# Designing a minibinder for glycine cleavage system H protein

The target was the glycine cleavage system H protein from Branchiostoma.

Target sequence: MAAVAMRCARGLAFGATKLLTSTQTPTYYGAQTFRRFSRTVTAFDSVKKFTKDHEWISMDGTTGTIGITNHAQESLGELVYVDLPEVGKEVSKGEECGTVESVKAASDLLAPVSGVCIEVNSALEGAPELINKSPHEEGWILKMKLSKPEELEELMDEEAYQAFVKSEEQES

Starting binder sequence: DRHRNMKDIKRLYKRIYKIINSKKSREEKKEDFETALARAEYLYDENKDNKEFRRDLREIIDLFLRLIQ

Folding the sequences together gives this model.
């Protein structure tokens, strides 16, 4: 009897949380550096760089927004938990800075670049499935102030990442 | 893989620590423990031939059941 009631309550926790995360303070003054990469047809979309561990980073000035790719969230299945880092934590490139979990799988979030965590997506605490629904937009996980922006040169652009994903699928 | 199994155990203990120290209500914490328990139970059921891993998981499952009560 009590176990059945608990399962019903669990469904409520996932669906009832309408986290109205307000937009943070206004945009940063890094827009002037954007000029150097406006060769893409989608000039106003955020340009992303990718890791072999299926993380993405999108830059606005010296601030990077970080999440996982659509490929990664599909592989994990429906997420039920996200472990977010503390704001103020310093991380090095490749260091574990979080975890994403479904019932069947868990994956570390590895920092694509070195820096300091300056913001986390608190909506993920109540609604980890935002990552499944909108992995490249609303499902962002953390923001970092980069300490070594040259590390971005080691990351893949979208075309290289798509080729990498295709090659990974053929290895199985 | 022994390394992957040890990592899963560490993640489960870290999750216990985080839930205990969260500023959530008792009911919200209970639900968080139940979600984590589901992960531990999945691992337990999927690793029938690994006695050491199942022993570690059993310990964690028993701890979750106590914390949910």
């Amino acid at each position: 009897m009590a176990a059945v009631a608990m399962r019903c309550a669990r469904g409520l926790a996932f669906g009832a949380t309408k986290l109205l995360t307000s937009t943070q303070t206004p945009t940063y003054y890094g827009a002037q550096t954007f000029r150097r990469f406006s060769r893409t047809v989608t000039a106003f979309d955020s340009v992303k760089k990718f890791t072999k561990d299926h993380e993405w980073i999108s830059m606005d000035g010296t601030t990077g927004t970080i999440g996982i790719t659509n490929h990664a969230q599909e592989s994990l299945g429906e997420l039920v938990y996200v472990d977010l880092p503390e704001v103020g934590k310093e991380v090095s490139k490749g260091e574990e800075c979080g975890t994403v979990e479904s019932v069947k799988a868990a994956s570390d979030l590895l920092a694509p670049v070195s820096g300091v965590c300056i913001e986390v997506n608190s909506a993920l605490e109540g609604a980890p499935e935002l990552i499944n629904k909108s992995p490249h937009e609303e499902g962002w996980i953390l923001k970092m102030k980069l300490s070594k922006p040259e590390e971005l040169e080691e990351l893949m652009d979208e075309e290289a990442y798509q080729a990498f994903v295709k090659s990974e699928e053929q290895e199985s | 893989d022994r390394h992957r199994n040890m990592k899963d155990i560490k993640r489960l203990y870290k999750r216990i620590y985080k839930i205990i120290n969260s500023k959530k209500s008792r009911e919200e914490k209970k639900e968080d423990f139940e979600t984590a328990l589901a992960r531990a139970e999945y691992l337990y059921d999927e690793n029938k031939d690994n006695k050491e891993f199942r022993r570690d998981l059993r310990e964690i499952i028993d701890l979750f059941l106590r914390l949910i009560q």

All structures and binding outcomes here were predicted by computer, not measured.

## The charged contacts of helices 1 and 2

Mutant 1 made two mutations in binder helix 2, Glu31 to Ala and Arg39 to Glu. Glu31 had no lasting target contact, whereas Arg39 hydrogen-bonded to the backbone of target Val103 and Lys104 and lay against Val103 and Ala105. Computed binding went down sharply from the starting design, which remained the running best. The mutant could not be placed reliably on the target, perhaps because glutamate cannot donate hydrogen bonds to backbone carbonyls as arginine does.

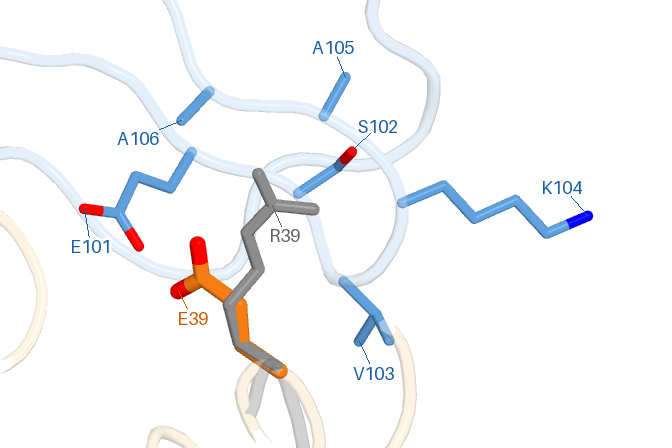
Arg39 to Glu, overlaid on the earlier pose beside target residues Glu101 through Ala106, with the old side chain gray, the new one orange and the target blue. In every panel, a dashed line is a polar contact in that particular model; some don't hold up in repeat predictions, and the text doesn't count them.

Mutant 2 combined Lys14 to Tyr, Arg15 to Trp, Lys30 to His and Glu31 to Gln. On helix 1, Lys14 formed a salt bridge with target Asp83, while Arg15 paired with target Glu101 and rested on Tyr81. The other two had no regular partner. Computed binding went far down, and no clear binding mode emerged. Aromatic rings probably could not replace the positive charges facing those two carboxylates.

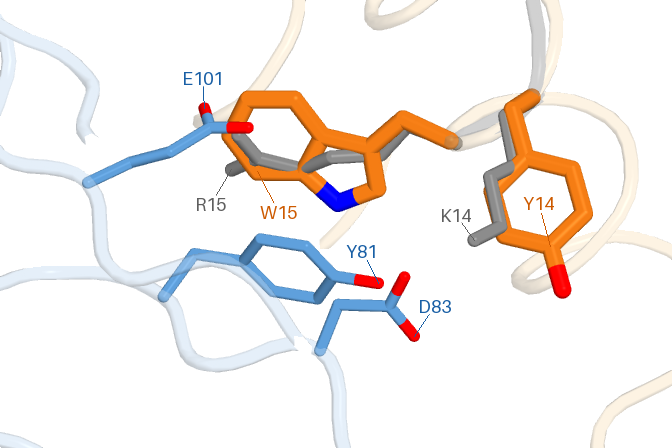
Arg15 to Trp and Lys14 to Tyr, overlaid on the earlier pose near target Tyr81, Asp83 and Glu101.

Mutant 3 carried Lys7 to Ala, Lys18 to Ile, Lys30 to Thr and Glu31 to Gln. Lys7 had bridged target Glu96 and Asp108, and Lys18 had paired with target Asp83 and hydrogen-bonded to the backbone of Leu84. Computed binding went down steeply, leaving the binder's position uncertain. Neither alanine nor isoleucine has a side chain able to make those polar contacts, which was the likeliest cause.

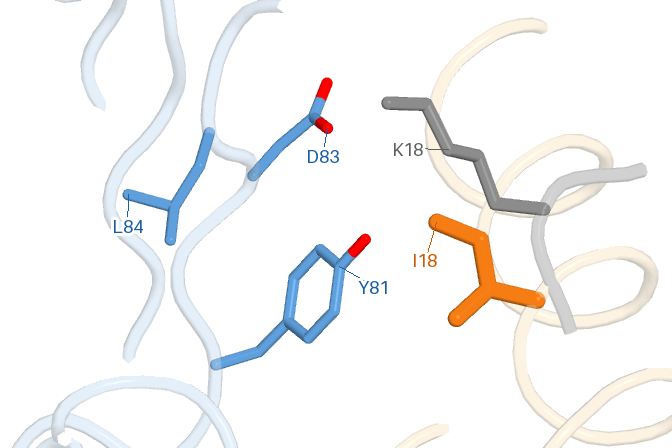
Lys18 to Ile beside target Tyr81, Asp83 and Leu84.

Mutant 4 changed Arg11 to Tyr and Ala38 to Arg. Arg11 lay against target Ala106 and formed a salt bridge with Asp108, while Ala38 only grazed target Val103. Computed binding went down, with no dependable model of the complex. Losing the salt bridge, crowding a long side chain against target Val103, or both could have been responsible.

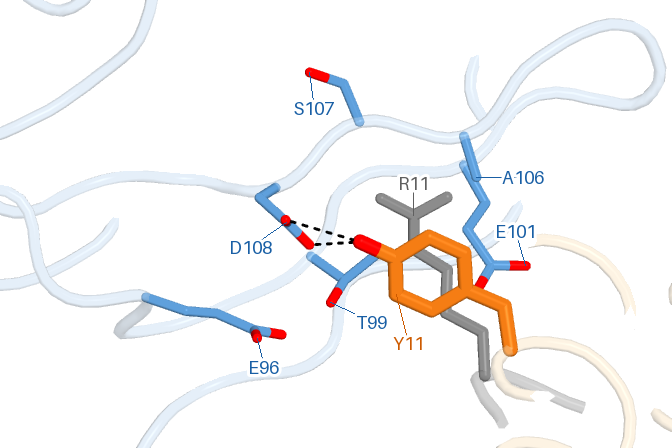
Arg11 to Tyr among target residues including Thr99, Ala106 and Asp108.

## Target Val80 and the acidic strands

Mutant 5 changed Glu34 to Arg and Thr35 to Ile on helix 2. Glu34 had no consistent partner, and Thr35 sat against target Val80. Computed binding went up, and both mutations were carried forward in the new running best. Ile35 kept the contact with target Val80, while Arg34 found no stable partner. Isoleucine may have suited the nonpolar valine better than threonine did, and the charge reversal may have favored approach to an acidic surface. Neither mutation was tested alone.

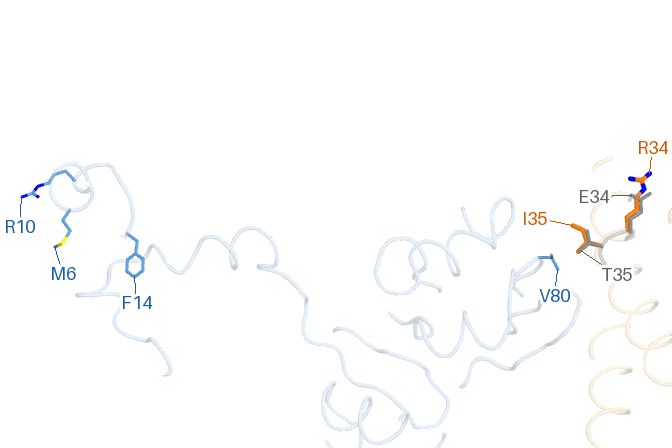
Thr35 to Ile and Glu34 to Arg, with the target's Met6, Arg10, Phe14 and Val80.

In mutant 6, the mutations were Arg15 to Ala and Ala38 to Gly. The arginine had engaged target Tyr81 and Glu101, and the alanine had brushed target Val103. Against the new running best, computed binding went down sharply, and the binder had no well-defined placement. Alanine offered neither arginine's charge nor its reach, and glycine may also have loosened helix 2.

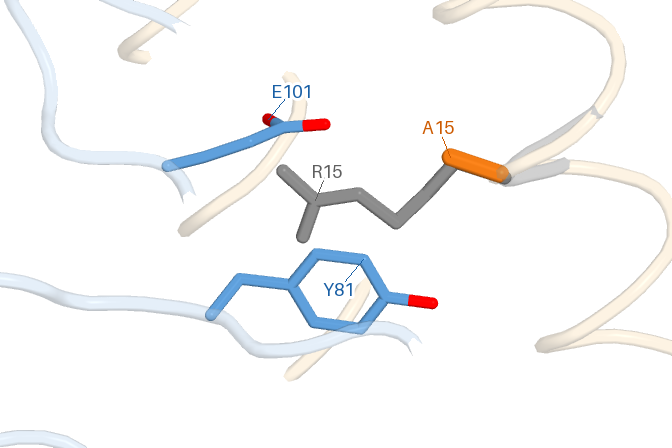
Arg15 to Ala, overlaid on the earlier pose beside target Tyr81 and Glu101.

Mutant 7 paired Arg11 to Glu with Ile35 to Leu. Arg11 had contacted target Ala106 and Asp108, and Ile35 had covered target Val80. Computed binding went a long way down, with no trustworthy pose. Placing a negative charge opposite target Asp108 seemed a likelier cause than exchanging two similar hydrophobic residues.

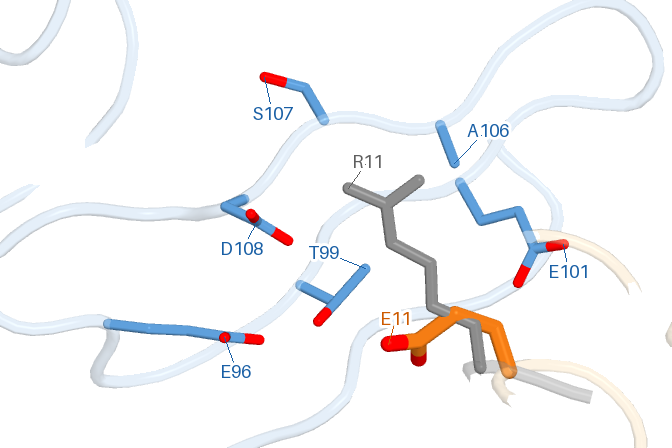
Arg11 to Glu near target residues including Glu96, Ala106 and Asp108.

Mutant 8 brought together Lys7 to Arg, Phe33 to Leu, Ala38 to Glu and Ala40 to Val. Lys7 had reached both target Glu96 and Asp108, Ala38 had skimmed target Val103, and the others made no sustained contact. Computed binding went down. Arg7 retained only the bridge to target Asp108, Glu38 leaned on target Val103, and Leu33 and Val40 stayed out of the interface. The lost bridge and the added acid were both plausible costs.

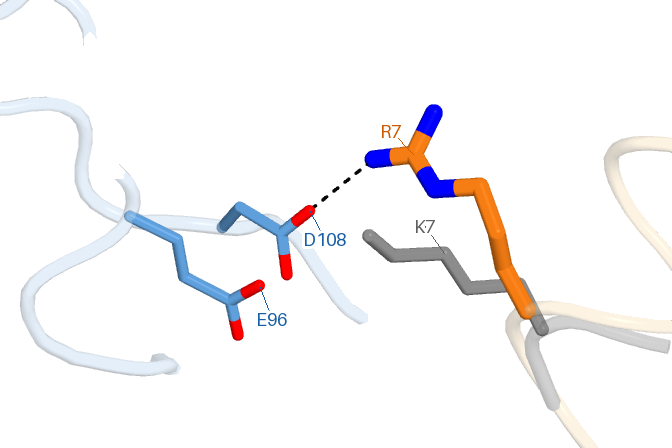
Lys7 to Arg with target Glu96 and Asp108.

## The contact face and its surroundings

Mutant 9 changed Ile19 to Tyr, Asn21 to Gln, Arg26 to Glu and Arg58 to Gln, all at positions without persistent target contacts. Computed binding went down. The new residues did not engage the target either, so contacts did not explain the result.

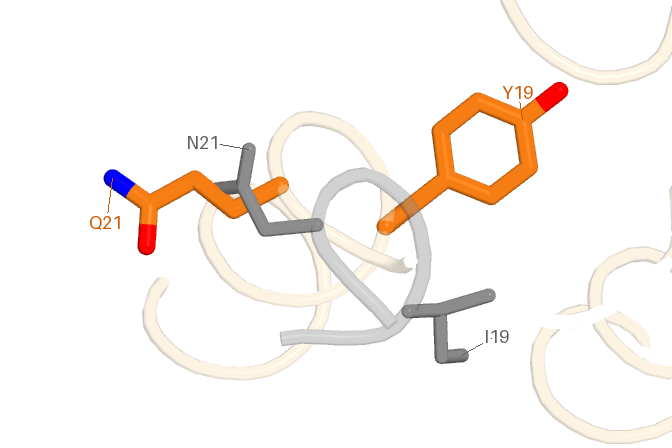
Ile19 to Tyr and Asn21 to Gln, with no target residue near enough to draw.

Mutant 10 combined Lys7 to His, Arg11 to Tyr, Arg15 to His and Tyr42 to Ile. Between them, the first three had supplied salt bridges to target Glu96, Asp108 and Glu101, while Tyr42 lay across target Val103 and Lys104. Computed binding went down heavily, and the prediction settled on no convincing arrangement. Histidine is mostly uncharged at neutral pH, so helix 1 probably lost much of its attraction to the target's acids.

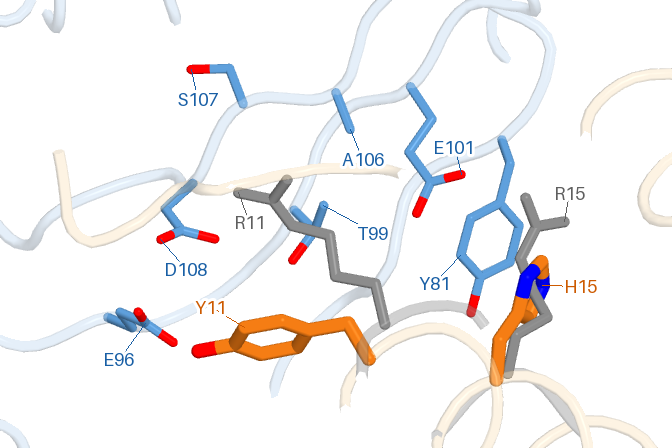
Arg11 to Tyr and Arg15 to His, overlaid on the earlier pose near target residues including Tyr81, Glu101 and Asp108.

Mutant 11 carried Tyr13 to Phe, Ile35 to Gly, Asn50 to Asp and Leu65 to Glu. Of the old residues, only Ile35 regularly touched the target, at Val80. Here computed binding went down. The binder shifted, and none of the four new residues held a target contact. Glycine had no side chain to cover target Val80, which probably mattered, though Glu65 might also have disturbed the binder's third helix.

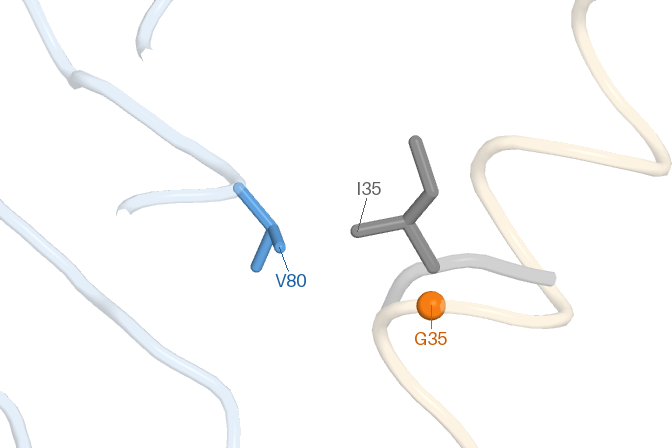
Ile35 to Gly beside target Val80.

Mutant 12 changed Arg15 to Leu and Lys18 to Val. In the running best, Arg15 contacted target Tyr81 and Glu101, and Lys18 lay against target Asp83 in a salt bridge. Computed binding went down, and the binder moved to a different pose. Leu15 now met target Val103, as did binder Asp32 and Ile35. Val18 touched target Val80 and Tyr81, and binder Lys14 also reached that tyrosine. Meanwhile Ile35 left target Val80, Arg39 lost its hydrogen bond to target Lys104, and Tyr42 left target Val103. The new packing apparently did not repay the lost salt bridges and displaced helix 2 contacts.

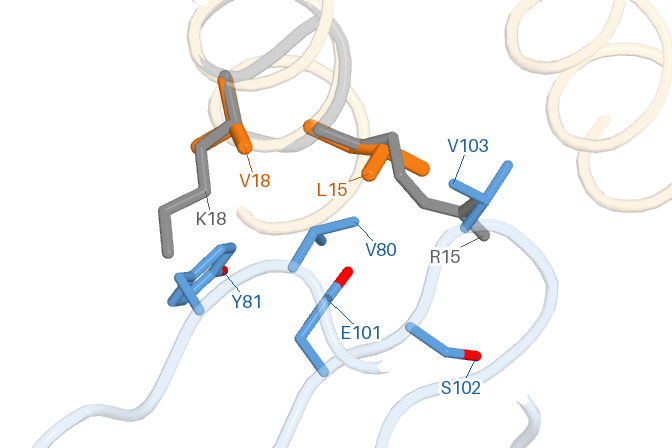
Arg15 to Leu and Lys18 to Val, with the old binder overlaid on the new pose near target residues including Val80, Tyr81 and Val103.

Mutant 13 joined Arg11 to Ile with Arg39 to Glu. Arg11 had paired with target Asp108, and Arg39 had held the backbone of target Val103 and Lys104. Computed binding went down sharply, and no reliable complex was predicted. Each contact helix had probably lost an anchor, though their shares of the effect could not be separated.

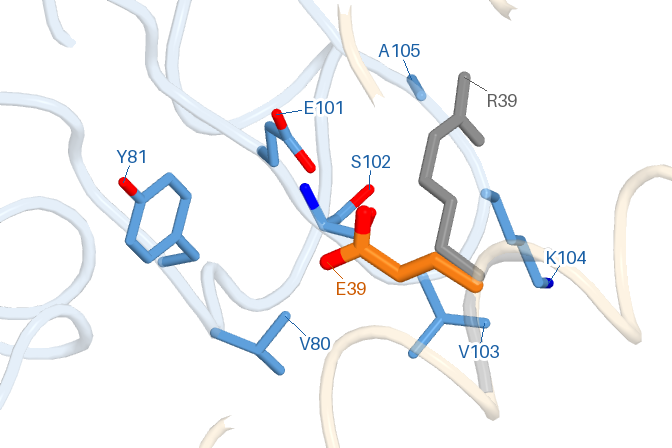
Arg39 to Glu, overlaid on the earlier pose with target Val80, Tyr81 and Glu101 through Ala105.

Mutant 14 changed Lys7 to Ser, Arg15 to Met, Lys18 to Tyr and Arg39 to Leu. The first three had paired with target Glu96, Asp108, Glu101 and Asp83, and Arg39 had bonded to the target loop around Val103. Computed binding went far down, leaving the pose unresolved. Although three replacements were sizable, none was charged, suggesting that bulk could not stand in for these polar interactions.

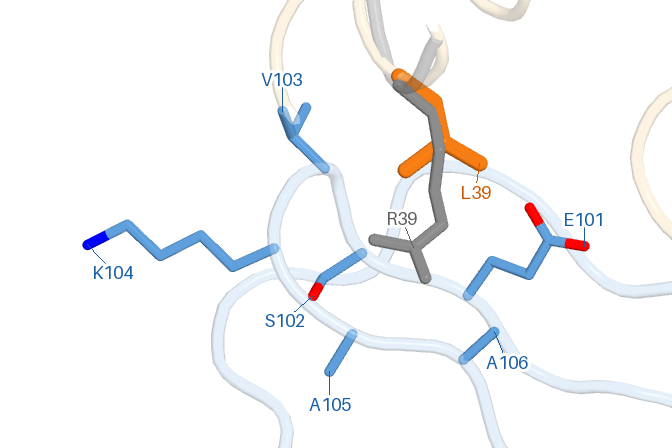
Arg39 to Leu, overlaid on the earlier pose beside target residues Glu101 through Ala106.

## The outer positions and the Val80 contact

Mutant 15 made two helix 3 mutations, Arg58 to Gln and Arg66 to Ser. Neither arginine had a regular target partner. Computed binding stayed about the same, and mutant 5 remained the running best. The replacements also sat outside the interface. Since two positive charges were removed at no clear cost, the placement of charge appeared to matter more than its total.

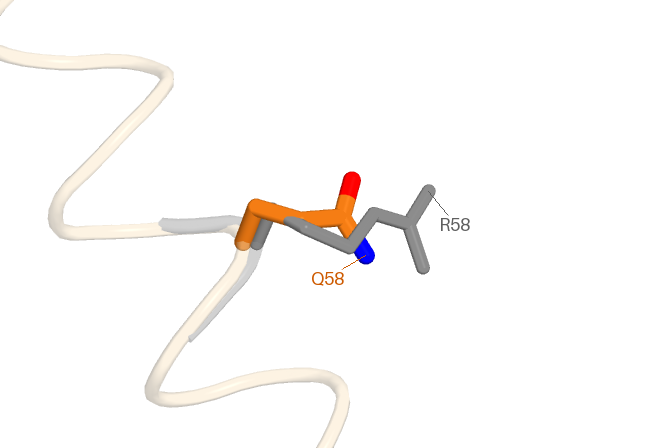
Arg58 to Gln, with no target residue close enough to show.

Mutant 16 paired Lys14 to Gln with Ile35 to Leu. Lys14 had formed a salt bridge with target Asp83, and Ile35 had rested on target Val80. Computed binding went down steeply, with no credible placement of the binder. Neutral glutamine could not preserve the salt bridge, a likely cause, although this mutant alone could not rule out the leucine.

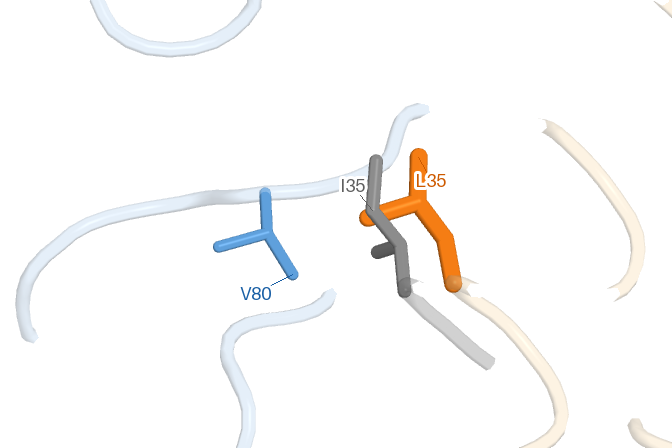
Ile35 to Leu next to target Val80.

Mutant 17 combined Lys10 to Arg, Ser22 to Arg, Ile35 to Leu and Phe64 to Leu. Only Ile35 had held a consistent contact, with target Val80. Computed binding went up sharply, and all four mutations entered the running best. Leu35 rested on target Val80, Arg22 in a binder loop lightly brushed target Tyr81 and Glu125, and Arg10 and Leu64 had no stable partners. Binder Lys18 also regained the hydrogen bond to the target Leu84 backbone seen in the starting design.

These modest contact changes did not fully explain so large a gain, and no single mutation could be credited. Leucine was evidently acceptable at position 35 here, which pointed to Arg11 to Glu and Lys14 to Gln as the likelier causes of the losses in mutants 7 and 16.

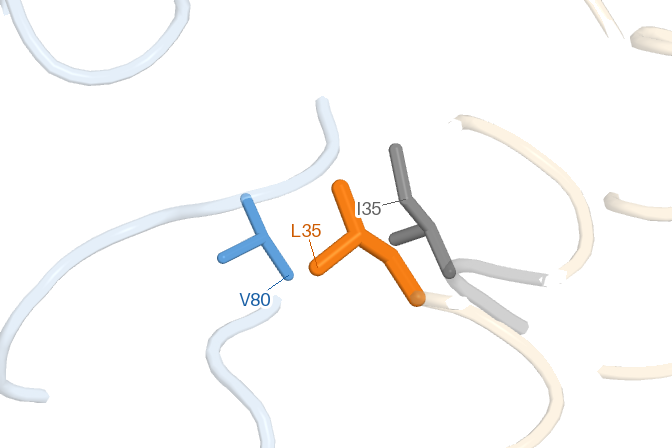
Ile35 to Leu shown with target Val80.

Mutant 18 carried Lys7 to Arg, Arg26 to Glu, Leu64 to Ile and Leu65 to Glu. Lys7 had bridged target Glu96 and Asp108, while the others made no lasting contact. Relative to mutant 17, computed binding went down. As in mutant 8, Arg7 kept only target Asp108, and the other new residues stayed off the target. Lysine may have fitted better between the two acids, but Arg26 to Glu and Leu65 to Glu had each accompanied an earlier decline too.

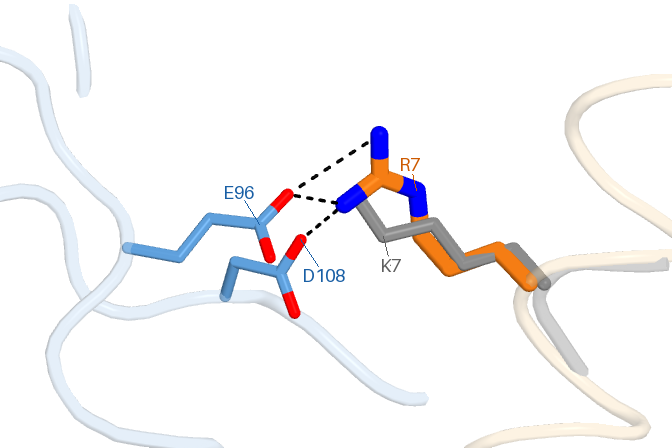
Lys7 to Arg beside target Glu96 and Asp108.

## The whole interface

The best design overall was mutant 17, whose computed binding was far above that of the start and whose interface was predicted with confidence. Its net mutations were Lys10 to Arg, Ser22 to Arg, Glu34 to Arg, Thr35 to Leu and Phe64 to Leu.

Final binder sequence: DRHRNMKDIRRLYKRIYKIINRKKSREEKKEDFRLALARAEYLYDENKDNKEFRRDLREIIDLLLRLIQ

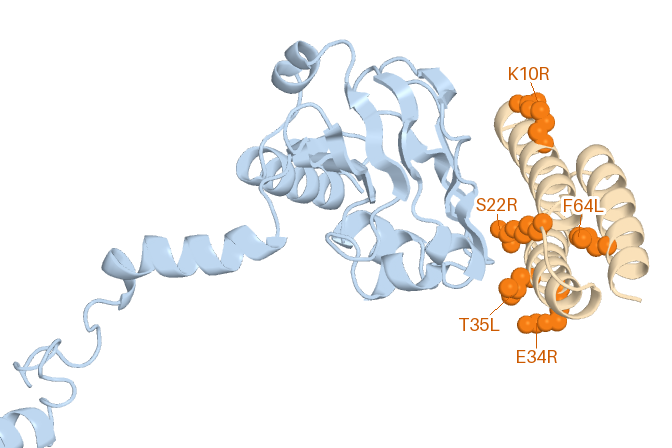
The whole final complex, with the target pale blue, the binder pale orange and the side chains that differ from the start as orange spheres.

The predictions favored a stripe of long, positive side chains along binder helix 1, matched to the target's acids. Lys7 paired with target Glu96 and Asp108, Arg11 with target Asp108, Lys14 and Lys18 with target Asp83, and Arg15 with target Glu101. These residues offered more than charge: Arg11 lay against target Thr99 and Ala106, Arg15 rested on target Tyr81, and Lys18 bonded to the backbone of target Leu84.

On helix 2, the predictions favored leucine or isoleucine at position 35 against target Val80, and arginine at position 39 to donate hydrogen bonds to the backbone of target Val103 and Lys104. They also favored keeping the small Ala38 against target Val103 and Tyr42 against target Lys104, although those two were only ever changed alongside charged contact residues.

The changes to avoid, as judged by computed binding, were neutralizing or reversing the positive interface residues, trading them for aromatic or aliphatic bulk, and putting glycine on the contact face of helix 2. Every mutant carried several mutations, so these preferences were inferred from recurring patterns rather than isolated effects.